# Minibinder variants against nicotinate phosphoribosyltransferase

The target is nicotinate phosphoribosyltransferase from Enterobacterales.

Target sequence: MMNISGSLLCLSLRPTILTGYASSALTPEQVTVSNDNGKLDIRLSGPWREVILWEVPLLAVISEMVHRYRSPQADVAQALDTLESKLVDFSALTAGLDMSRFHLMDFGTRRRFSREVQETIVKRLQQESWFVGTSNYDLARRLSLTPMGTQAHEWFQAHQQISPDLANSQRAALAAWLEEYPDQLGIALTDCITMDAFLRDFGVEFASRYQGLRHDSGDPVEWGEKAIAHYEKLGIDPQSKTLVFSDNLDLRKAVELYRHFSSRVQLSFGIGTRLTCDIPQVKPLNIVIKLVECNGKPVAKLSDSPGKNYLPR

Starting binder sequence: SDDEVEDLFESFVDEVEGYINGGSDDAYDYFDDDFDDDDDDDLDDDPDLTEYVAPNLLMVLVLYAAWRRRQ

All structures and binding outcomes here are computational predictions, and none has been measured in an experiment.

1. F12R + D25F + F31V underperforms the starting design in silico by a wide margin, with no reliable pose. In the starting binder, F12 on the first helix rests against target W54, P57 and V61. In the long loop, F31 lies against target M148 and G149, while D25 makes little contact. Putting a charge on the nonpolar patch under F12 is a plausible cause, though no substitution is tested alone. The starting design remains the current lead.

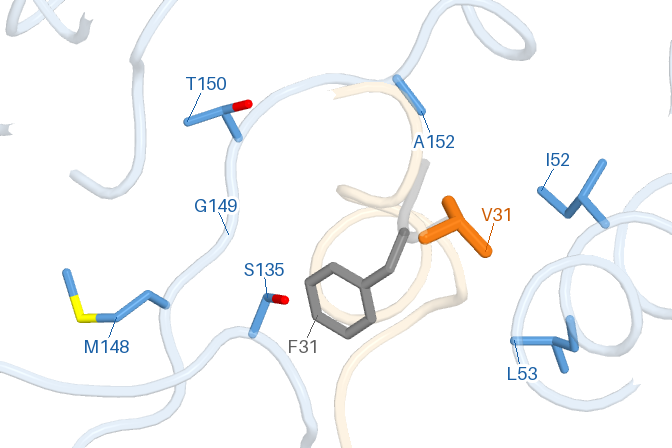
F31V near target M148, G149 and A152, with the old side chain in gray, the new one in orange and target residues in blue. Throughout, dashed lines are the polar contacts of just the one model drawn; the description keeps to bonds found in a majority of the models.

2. A27L + D41M gives a large predicted loss and is dropped. In the binder's loop, A27 only grazes target L53, whereas D41 sits against target L285 and hydrogen-bonds to the backbone of N286. The variant cannot be placed with confidence, so crowding at position 27 and disruption at position 41 both remain possible.

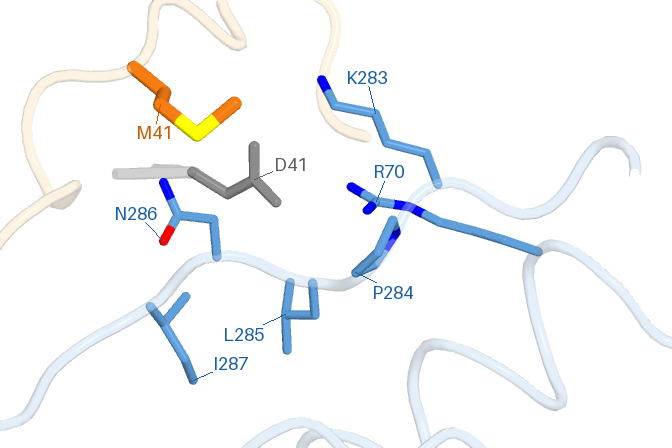
D41M overlaid on the earlier pose, beside target L285 and N286.

3. With L57I + L58Y, computed binding goes down sharply and no dependable pose emerges. On the binder's second helix, L57 fits among target V33, I42, L58, I62 and M65, and its neighbor also touches V33. This hydrophobic site may not accommodate earlier branching or a bulky ring. Both leucines stay.

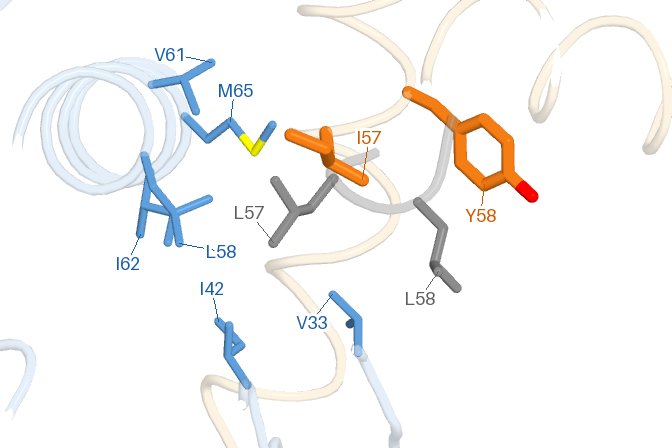
L57I + L58Y overlaid on the earlier pose, near target V33, I42, I62 and M65.

4. For D34E + Y52F, predicted binding is much weaker, and the pair is discarded. In the current lead, loop residue D34 hydrogen-bonds to target T273, and second-helix Y52 lies against target M65 and Y69. A longer acid might miss that bond, but without a trustworthy pose the contacts cannot explain why such conservative substitutions cost so much.

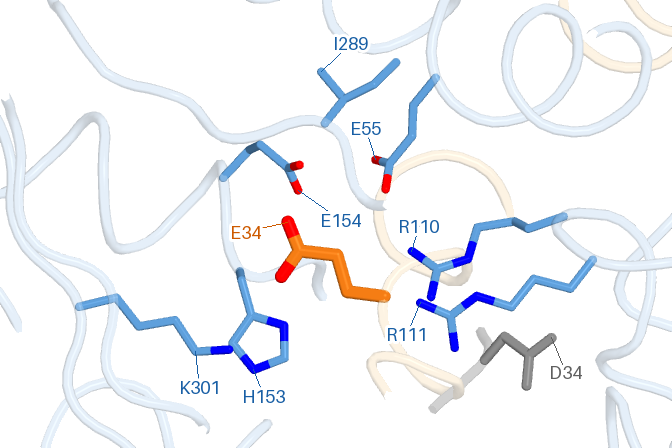
D34E overlaid on the earlier pose, with target R110, R111 and H153.

5. F31I + E51D leaves computed binding about level. I31 contacts target A152 and R214 in place of M148 and G149. On the second helix, D51 forms a hydrogen bond to target N35, which E51 only brushed, while binder R68 loses its bond to the backbone of target S23. These changes may offset one another, and neither substitution is kept.

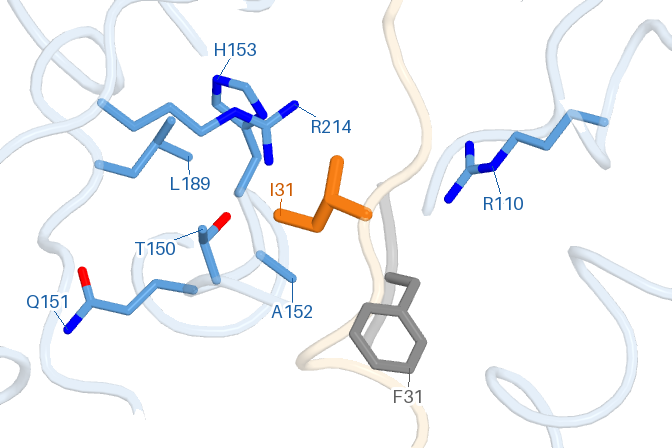
F31I among target T150, A152 and R214.

6. D39Y + D44Q underperforms heavily in silico and yields no credible pose. Both positions are in the binder's loop, where the backbone of D39 bonds to target N286, and D44 touches target K39 and bonds to the backbone of L40. Larger side chains may disturb this local geometry. The current lead is unchanged.

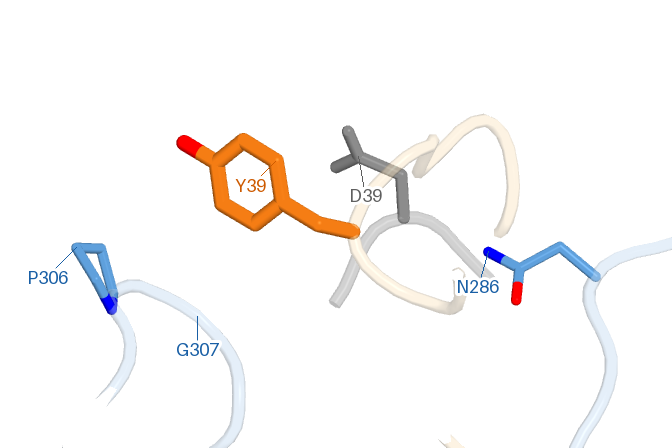
D39Y overlaid on the earlier pose, near target N286, P306 and G307.

7. D26Y + Y30D brings a predicted gain and becomes the current lead. D26 had little contact, whereas Y26 lies against target Y137. Position 30 trades contact with target I52 and A152 for a salt bridge to R110, as binder D32 loses its own bridge to that arginine. The exchange may match the loop's ring and charge better to the surface, but the two effects cannot be separated.

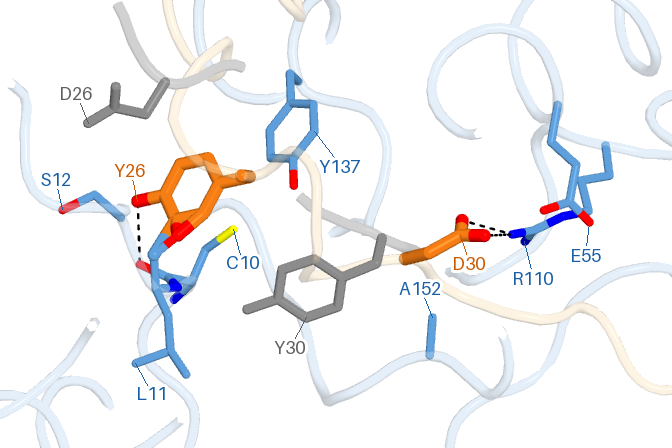
D26Y + Y30D with target R110, Y137 and A152.

8. Computed binding goes down steeply for F12L + E15L, which has no reliable pose and is set aside. On the binder's first helix, F12 covers target W54, P57 and V61. E15 touches target P57, pairs with R112 and hydrogen-bonds to N136, though it also sits near the like charge of D138. The variant removes both the ring and these polar links, so this result alone cannot assign the loss.

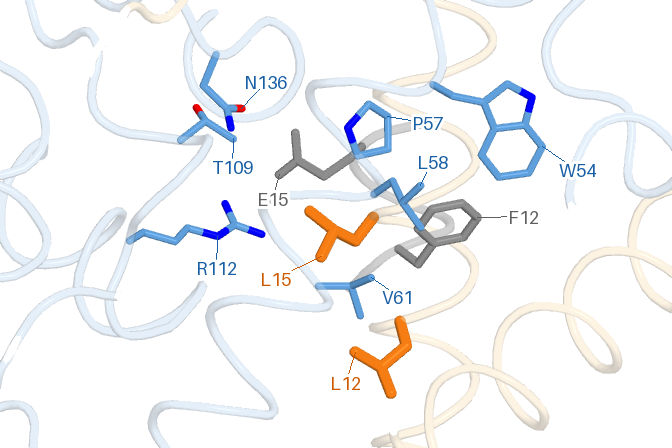
F12L + E15L overlaid on the earlier pose, with target W54, P57, V61, R112 and N136.

9. D25E + D42N + V53P produces a large predicted loss, leaving the pose uncertain and the current lead in place. In that lead, the backbone of loop residue D25 bonds to target Y181, D42 has no consistent partner, and V53 rests on target L40 and M65. Proline cannot donate a backbone hydrogen bond and may distort the second helix, making V53P a reasonable but unproven suspect.

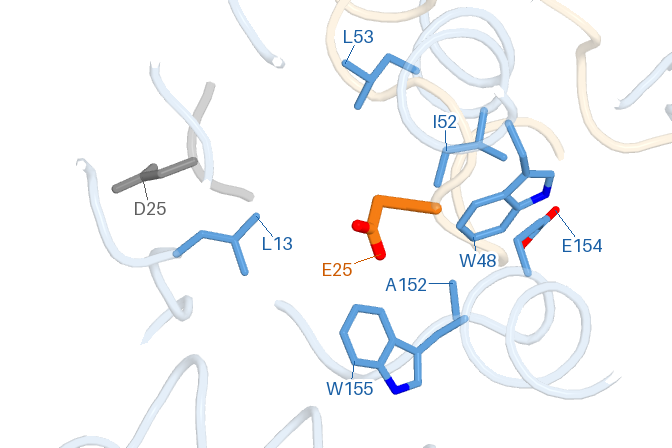
D25E overlaid on the earlier pose, near target W48, I52 and W155.

10. Predicted binding is weaker with L8F + D29A, and neither is retained. On the first helix, F8 meets the same target residues as L8: V61, E64 and M65. Loop position 29 makes only glancing contact before and after. The pose shifts, with binder S11 gaining hydrogen bonds to target R115 and D14 losing its salt bridge there. The local contacts do not show which substitution is responsible.

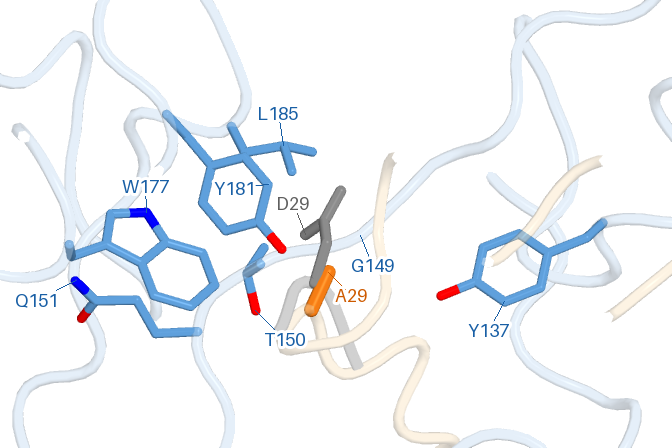
D29A near target Y137, T150, W177 and Y181.

11. L8Y + A54V outperforms the current lead in silico and replaces it. Y8 keeps the contacts with target V61, E64 and M65 and also reaches R68. On the second helix, V54 settles against target V33 and N35, which alanine only skimmed. Binder S11 gains a hydrogen bond to target E64, while Y64 loses one to the backbone of target L26. Fuller packing may explain the gain, though neither substitution is isolated.

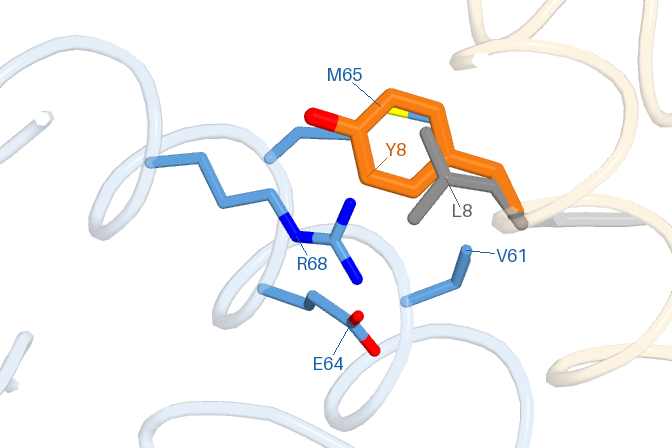
L8Y against target V61, E64, M65 and R68.

12. Y8L + Y26F makes essentially no difference to predicted binding. L8 gives up the contact with target R68. F26 nestles against target R49, I52 and W155, whereas Y26 in the current lead only grazes target G149. Either the effects cancel or both positions tolerate the swap. Both tyrosines are carried forward.

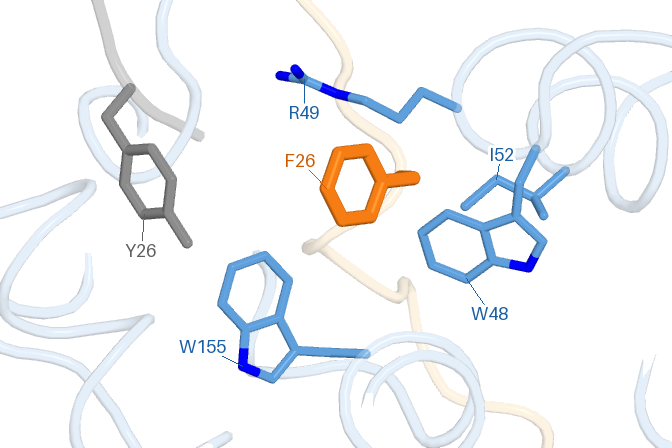
Y26F with target W48, R49, I52 and W155, the old binder overlaid on the new pose.

13. With D44N + T50V, computed binding goes up, and this variant becomes the current lead. N44 lies against target K39 and bonds to the backbone of L40, recovering contacts that D44 made in the starting design. On the second helix, V50 keeps threonine's packing against target N35, G38, K39 and L40 but loses its backbone hydrogen bonds, which therefore seem dispensable here. Unlike the glutamine in variant 6, asparagine preserves aspartate's length, which may suit the site.

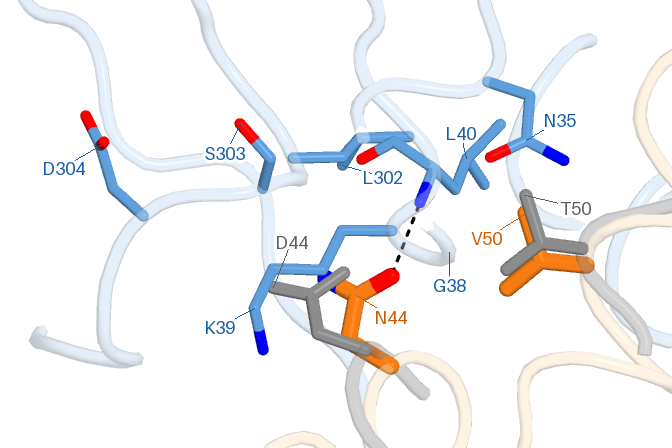
D44N + T50V beside target N35, G38, K39 and L40.

14. Predicted binding is stronger for E15L + S24A + L43V, and all are kept. L15 gives up the polar links to target R112 and N136 and rests on P57 and T109. In the loop, A24 meets target Y137 where serine had little contact, and V43 adds target L285 to its contact with L40. Added nonpolar packing may account for the joint gain. Since L15 is tolerated here, F12L looks the likelier cause of the loss in variant 8, although the backgrounds differ.

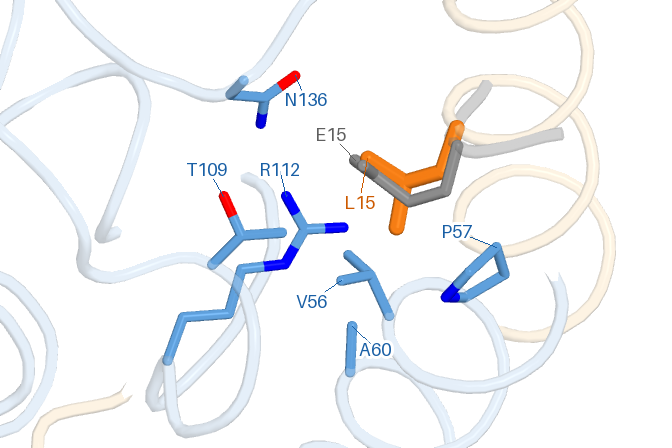
E15L near target P57, T109, R112 and N136.

Variant 14 is the best design overall, with a confidently modelled interface and far stronger predicted binding than the start. It carries L8Y + E15L + S24A + D26Y + Y30D + L43V + D44N + T50V + A54V.

Final binder sequence: SDDEVEDYFESFVDLVEGYINGGADYAYDDFDDDFDDDDDDDVNDDPDLVEYVVPNLLMVLVLYAAWRRRQ

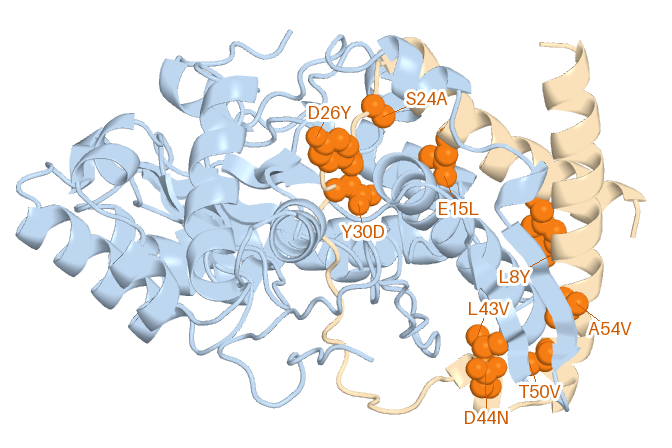
The final complex, with the target in pale blue, the binder in pale orange and side chains that differ from the start as orange spheres.

The predictions favor two helices with largely hydrophobic contact faces. On the binder's first helix, F12 supplies a ring against target W54 and P57, flanked by L15, V16 and Y19, with tyrosine or leucine at position 8. On the second, aliphatic side chains at 50, 53, 54, 57, 58 and 61 cover target V31, V33, L40, I62 and M65. Binder Y64 and R68 add hydrogen bonds to the target backbone around L26.

In the binder's loop, the predictions favor an aromatic residue at 26 near target I52 and W155, a sizeable hydrophobic one at 31, and asparagine at 44 for the backbone of target L40. Acids sit opposite the target's arginines: D29 and D30 at R110, D32 at R111, and first-helix E10 and D14 at R115.

The changes to avoid are those seen in large predicted losses, particularly replacing binder F12, reshaping L57 and L58, placing proline in the second helix, and enlarging loop residues 25, 27, 34, 39, 41 or 44. Each was tried only alongside other substitutions, so these cautions remain inferences.